Designing a minibinder for a DUF1857-domain-containing protein

How can a small protein fit a surface where greasy side chains, charged groups and exposed backbone lie side by side? A binder must cover nonpolar surface while compensating polar groups for the water they lose. The target posing this problem is a DUF1857-domain-containing protein from Mortierellaceae, and the binder is a helical protein of 88 residues.

Target sequence: MSSTNLSFTTPINPPGAEPVLTRPQVWAGLQRKVRHANEFVPMILTCEVVSEEANVVTRVITFENGKSPIREVCTEYEPSRVEFILEDGSKVQNIVSVGMSPDNSGSDKDLFLTYAFEWKVPQGVTKGTPQWDEIVANHTKMSTGSLLNTVTVLRNMAKDGRI

Starting binder: MDERNRELVELLIEVLEELKEEMEERGEEPDGEEFRQAIADFFLEEFGKISSTEEGMKEMNEIKVFVLRNYDDPDKRIDYLRERLRRS

Here is the predicted structure of the unmutated complex.
Amino acid sequence: MSSTNLSFTTPINPPGAEPVLTRPQVWAGLQRKVRHANEFVPMILTCEVVSEEANVVTRVITFENGKSPIREVCTEYEPSRVEFILEDGSKVQNIVSVGMSPDNSGSDKDLFLTYAFEWKVPQGVTKGTPQWDEIVANHTKMSTGSLLNTVTVLRNMAKDGRI
Amino acid sequence: MDERNRELVELLIEVLEELKEEMEERGEEPDGEEFRQAIADFFLEEFGKISSTEEGMKEMNEIKVFVLRNYDDPDKRIDYLRERLRRS
Repeated sequence: MSSTNLSFTTPINPPGAEPVLTRPQVWAGLQRKVRHANEFVPMILTCEVVSEEANVVTRVITFENGKSPIREVCTEYEPSRVEFILEDGSKVQNIVSVGMSPDNSGSDKDLFLTYAFEWKVPQGVTKGTPQWDEIVANHTKMSTGSLLNTVTVLRNMAKDGRI
Repeated sequence: MDERNRELVELLIEVLEELKEEMEERGEEPDGEEFRQAIADFFLEEFGKISSTEEGMKEMNEIKVFVLRNYDDPDKRIDYLRERLRRS
């Protein structure tokens, strides 16, 4: 079984961001996304938590394209990452990290959100084919859309005092 | 319906009405898949502008579920959106 492996990063507080989001605010928002993913990801129609024990949340989601519901086991590693294991064995991580640069020495304001994906590819689709390229393009569109929309929703929630 | 959601619903109606007019000018029957794709693209592009209140998020997600699941009849989708505007 082949997989595509993608990762994307966006600054949580780019220049001019208002309000500036703190790590506790971002973490609270990601916990909401675990339980209410349809509020953050345009392509997710429904999100139902079916169990929650300790730091593990099991949920079932449906996508806008009408495909079968997908069961996911979400493990929260507060305050920095959430690991998702999908029913088909695909894996996703949402990671909140601190940027390190000569001009910014790890301030809590210099936060980045990274989504890392391992998506299972249907049996019979091989790398180097048009079918493979189409799958990668679709995964990229969904992944980057989810990432960017998550940050936008988090900032709006902070504006409204919800986080 | 708060102002953010109202503005988005009004814009979605405009998008769908324009697509309907374009199909009629081409002499084509409404294509449910083309309307579904237009709605999906709309939400991909505008989703960050929905209301961030608990009630507003629930309301817009109910609307999103209806219009994406009922894409076989564009008039039904437009009528639903107009009805939601009237209720608020």

All structures and outcomes here are computed predictions, untested by experiment. Each design makes one substitution in the current lead, the best binder so far, and is compared with it.

1. What does F43->E do? Binder F43, in helix 2, only grazes target P42. Prediction: computed binding goes down, and the starting binder remains the current lead. The variant cannot be placed reliably on the target, so contacts offer no explanation.

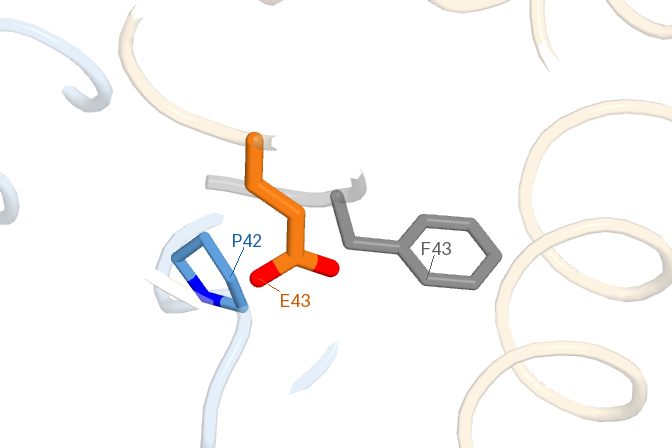
F43->E beside target P42, with the old side chain gray, the new one orange and target residues blue. Dashes in these pictures mark polar contacts in a single prediction; only those that persist from model to model count as bonds in the text.

2. What follows from K64->R? Binder K64, in helix 3, hydrogen-bonds to the backbone of target N38, P42 and I44 and rests against L45. Prediction: computed binding goes up sharply, making this the current lead. Arginine keeps those backbone partners, and binder F47 gains contact with target V41. Its broad guanidinium group probably bridges the carbonyls better than lysine's single amino group.

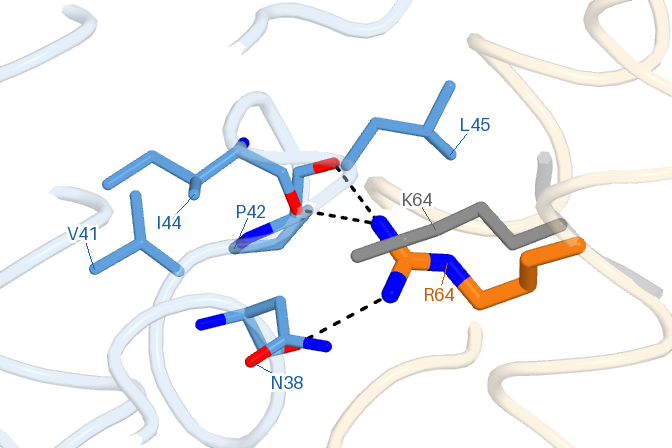
K64->R with target N38, V41, P42, I44 and L45.

3. How does R36->S fare? Binder R36, in helix 2, forms a salt bridge with target E64 and lies against N65. Prediction: computed binding falls steeply, so R36 stays. Serine makes no lasting target contact, probably because it lacks both reach and charge.

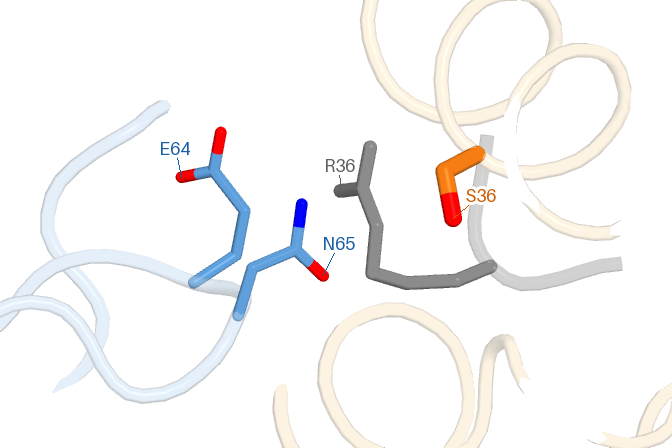
R36->S with target E64 and N65.

4. What happens with A40->V? Binder A40, in helix 2, sits just within reach of target E64. Prediction: computed binding goes down, and alanine is kept. Valine presses against target E64 and binder N61 gains a hydrogen bond to target N38, but binder V65 loses target L45. The extra bulk may shift how the helices sit.

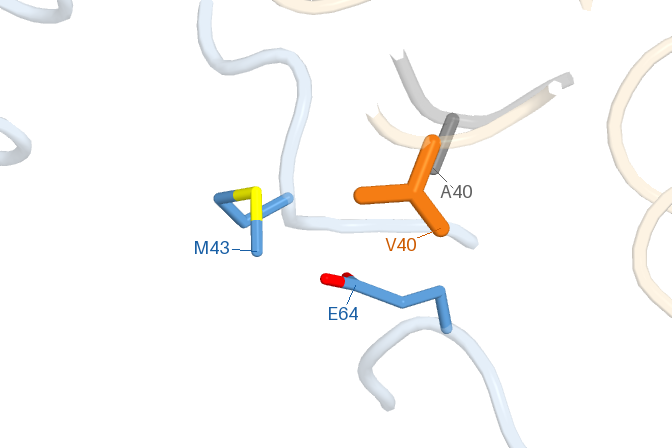
A40->V with target M43 and E64.

5. What is the effect of L68->F? Binder L68, in helix 3, lies against target L45 and E64. Prediction: computed binding goes up, and F68 joins the current lead. Phenylalanine has the same neighbours, which its larger ring may cover more fully. Binder E54 also gains salt bridges to target R32 and R162.

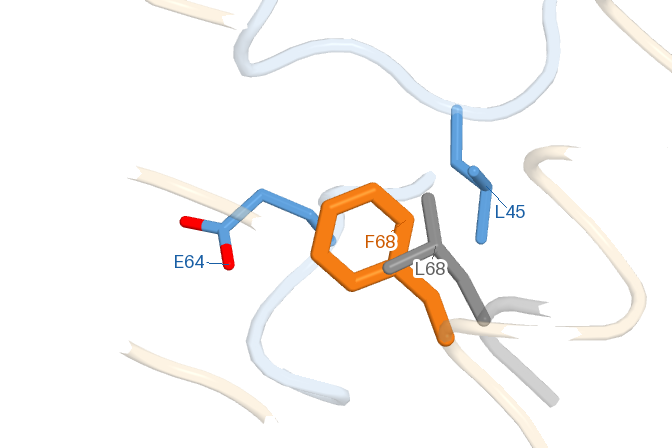
L68->F with target L45 and E64.

6. What does F47->Y do? Binder F47, in helix 2, nestles among target E39, F40, V41, P42 and N149. Prediction: computed binding drops, so F47 stays. Tyrosine keeps these contacts and adds a hydrogen bond to the backbone of target N38. That bond may not repay the cost of stripping water from the hydroxyl.

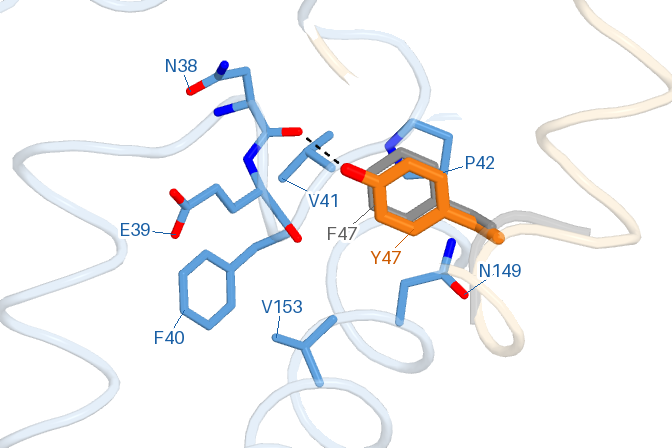
F47->Y with target N38, E39, F40, V41, P42, N149 and V153.

7. How does R64->E fare? Binder R64 hydrogen-bonds to the backbone of target N38, P42 and I44 and touches L45. Prediction: computed binding goes far down, and arginine is retained. No reliable bound arrangement emerges. Glutamate cannot donate those hydrogen bonds, and its negative charge probably repels the carbonyl oxygens.

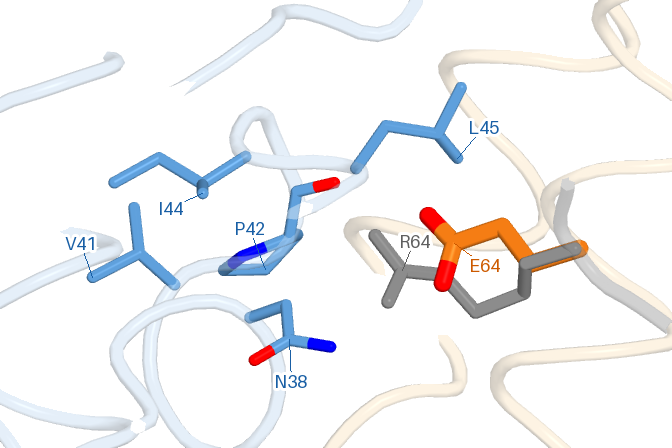
R64->E, laid onto the earlier design's pose, with target N38, V41, P42, I44 and L45.

8. What comes of F47->A? The binder's ring contacts target E39 through P42, plus N149. Prediction: a large fall in computed binding leaves the current lead unchanged. Alanine only brushes target P42 and N149. The lost packing likely outweighs a hydrogen bond gained between binder N61 and target N38.

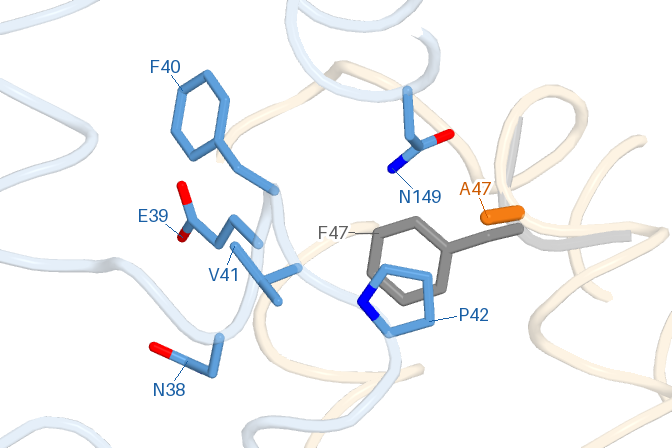
F47->A with target N38, E39, F40, V41, P42 and N149.

9. What happens with V65->A? Binder V65, in helix 3, leans on L45 in a target strand. Prediction: computed binding goes down sharply, so valine stays. Alanine holds no consistent contact, suggesting that valine's methyl groups are needed to reach and shield this leucine.

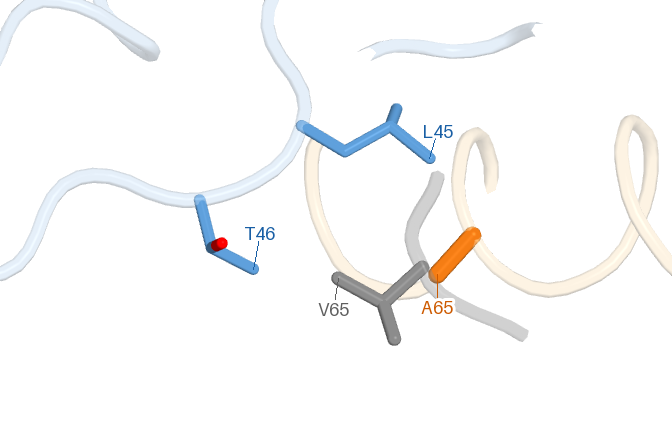
V65->A with target L45 and T46.

10. What does S52->T do? Binder S52, in the loop between helices 2 and 3, touches target N156 and hydrogen-bonds to D160 and, through its own backbone, R162. Prediction: computed binding rises, and this design becomes the current lead. Threonine keeps those partners, adds packing against target M157 and hydrogen bonds to the backbone of N156 and M157, and bonds to D160 through its own backbone too. Its branched side chain may steady the loop. Meanwhile, binder E54 loses its salt bridges.

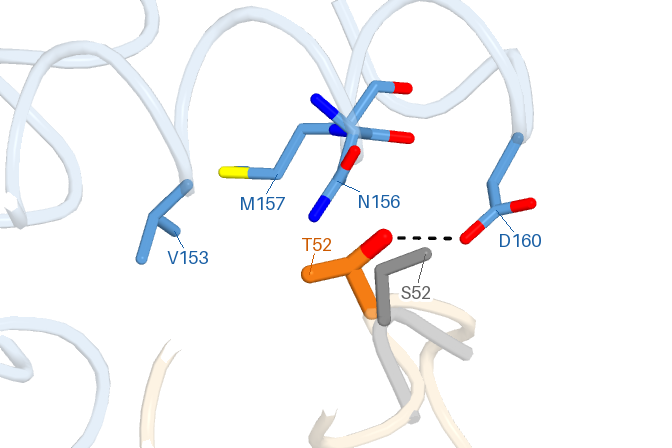
S52->T with target V153, N156, M157 and D160.

11. What follows from T52->P? Binder T52 hydrogen-bonds with target N156, M157, D160 and R162. Prediction: computed binding plunges, and T52 is kept. Proline retains only packing against target N156 and the backbone bond to R162, while binder R4 loses its salt bridge to target D160. Having neither a hydroxyl nor a backbone NH, proline probably cannot sustain the network.

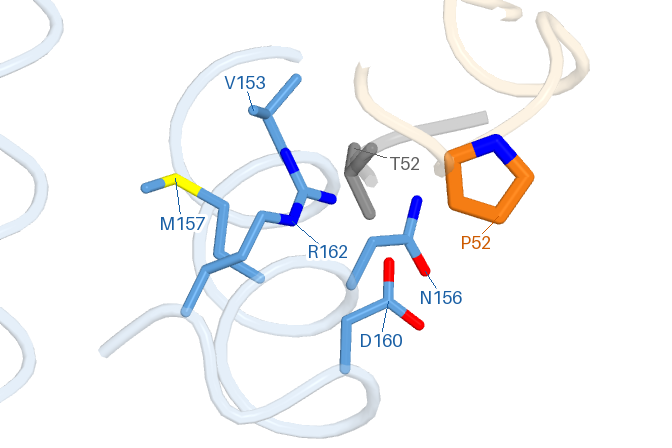
T52->P with target V153, N156, M157, D160 and R162.

12. How does R36->Y fare? Binder R36 pairs with the charge of target E64 and touches N65. Prediction: computed binding goes down, so the current lead stands. Tyrosine lies against both residues without a salt bridge. Its milder loss compared with serine suggests that reach and positive charge each contribute.

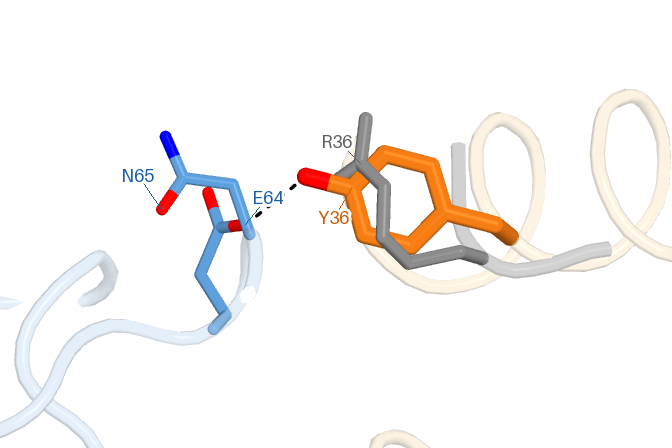
R36->Y with target E64 and N65.

13. What is the effect of F47->G? Binder F47 covers target E39 through P42 and N149. Prediction: computed binding drops heavily, and phenylalanine remains. Glycine scarcely reaches target N149, although binder E54 regains its salt bridges. As with alanine, removing the ring probably leaves a gap, and glycine may also loosen the helix.

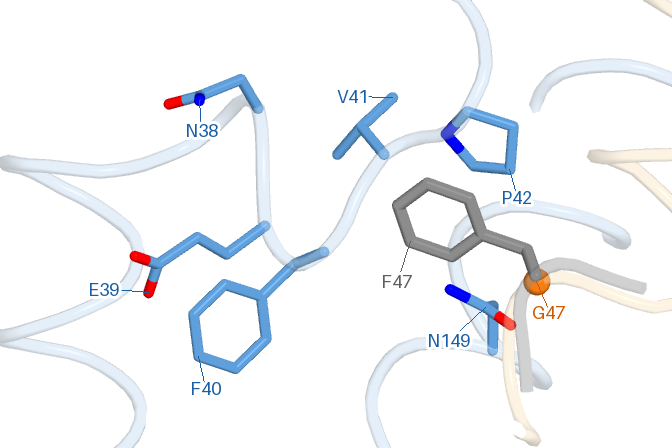
F47->G with target N38, E39, F40, V41, P42 and N149.

14. What comes of E54->Q? Binder E54, in helix 3, only skims target R162 in the current lead. Prediction: computed binding is essentially unchanged, and the substitution is not carried forward. Glutamine makes the same faint contact, suggesting that this charge contributes little here.

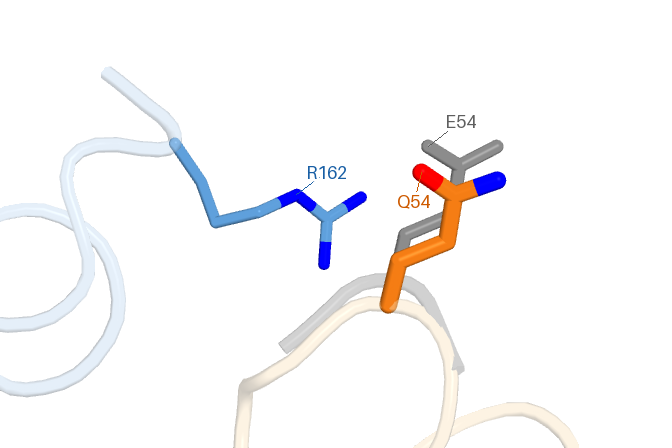
E54->Q with target R162.

15. What happens with M57->E? Binder M57, in helix 3, fits against target E39 and M157. Prediction: computed binding goes down steeply, so methionine stays. Glutamate trades that packing for a salt bridge to target R162. Binder L44 and R64 gain packing, but binder R4, F47 and G48 lose contacts with target D160, V41 and N156, respectively. A negative charge near target E39 may unsettle the wider interface.

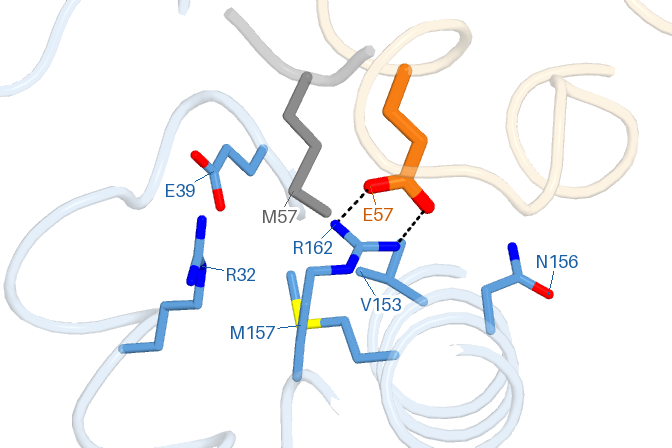
M57->E with target R32, E39, V153, N156, M157 and R162.

16. What does F47->Y do now that the binder carries T52? Binder F47 still contacts target E39 through P42 and N149. Prediction: computed binding again goes down, and F47 is retained. Tyrosine bonds to the backbone of target N38 but this time loses V41, reinforcing the inference that the hydroxyl costs more than it returns.

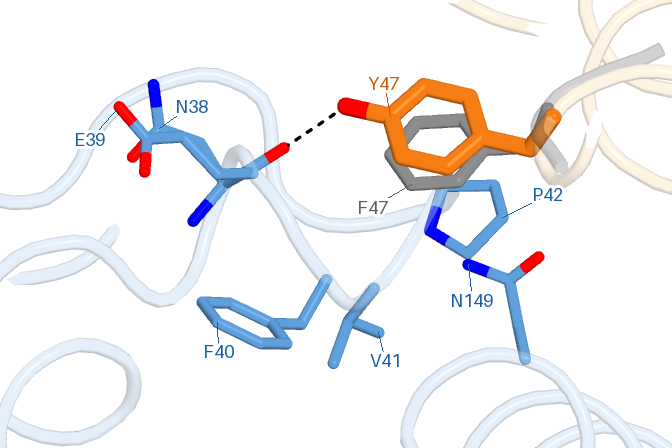
F47->Y with target N38, E39, F40, V41, P42 and N149.

17. How does T52->A fare? Binder T52 links its loop to target N156, M157, D160 and R162. Prediction: computed binding declines, and threonine stays. Alanine keeps only packing against target N156 and the backbone bond to R162, probably for want of threonine's hydroxyl and methyl. Proline has the same contacts but a larger loss, perhaps because it also strains the loop.

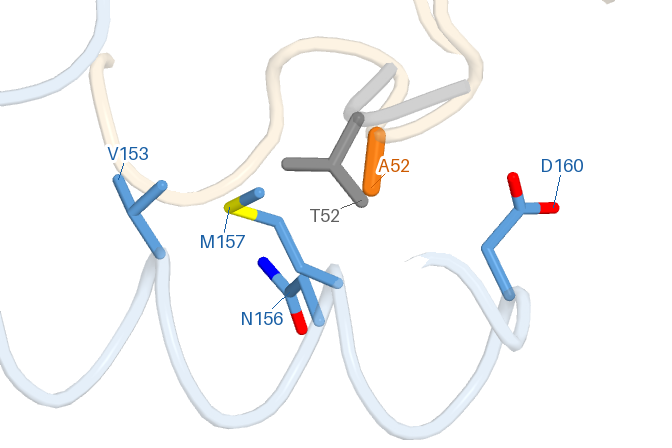
T52->A with target V153, N156, M157 and D160.

The best design overall carries K64->R + L68->F + S52->T. Its computed binding is far above that of the starting binder, and its interface is predicted with confidence.

Final binder: MDERNRELVELLIEVLEELKEEMEERGEEPDGEEFRQAIADFFLEEFGKISTTEEGMKEMNEIRVFVFRNYDDPDKRIDYLRERLRRS

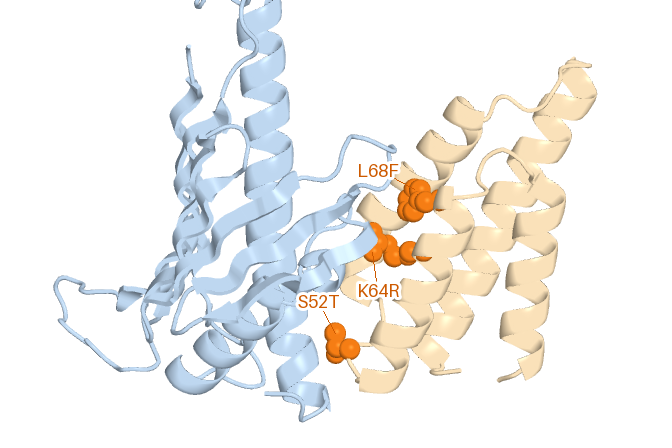
The final complex, with the target pale blue, the binder pale orange and the side chains changed by K64->R + L68->F + S52->T as orange spheres.

What does this target want from a binder? For packing, the predictions favor phenylalanine at binder position 47 against target E39 through P42, methionine at 57 against target E39 and M157, and valine at 65 with phenylalanine at 68 over target L45. For polar contacts, they favor arginine at binder position 64 facing the backbone of target N38, P42 and I44, arginine at 36 beside target E64, and threonine at 52 engaging target N156, M157, D160 and R162. Binder position 54 accepts either glutamate or glutamine.

The predictions disfavor shrinking binder residues 36, 47, 52 or 65, placing glutamate at 43, 57 or 64, and using valine at 40, proline at 52 or tyrosine at 36 or 47. They also favor preserving nonpolar fit over adding a polar contact, since both the new hydrogen bond at 47 and the new salt bridge at 57 come with lower computed binding.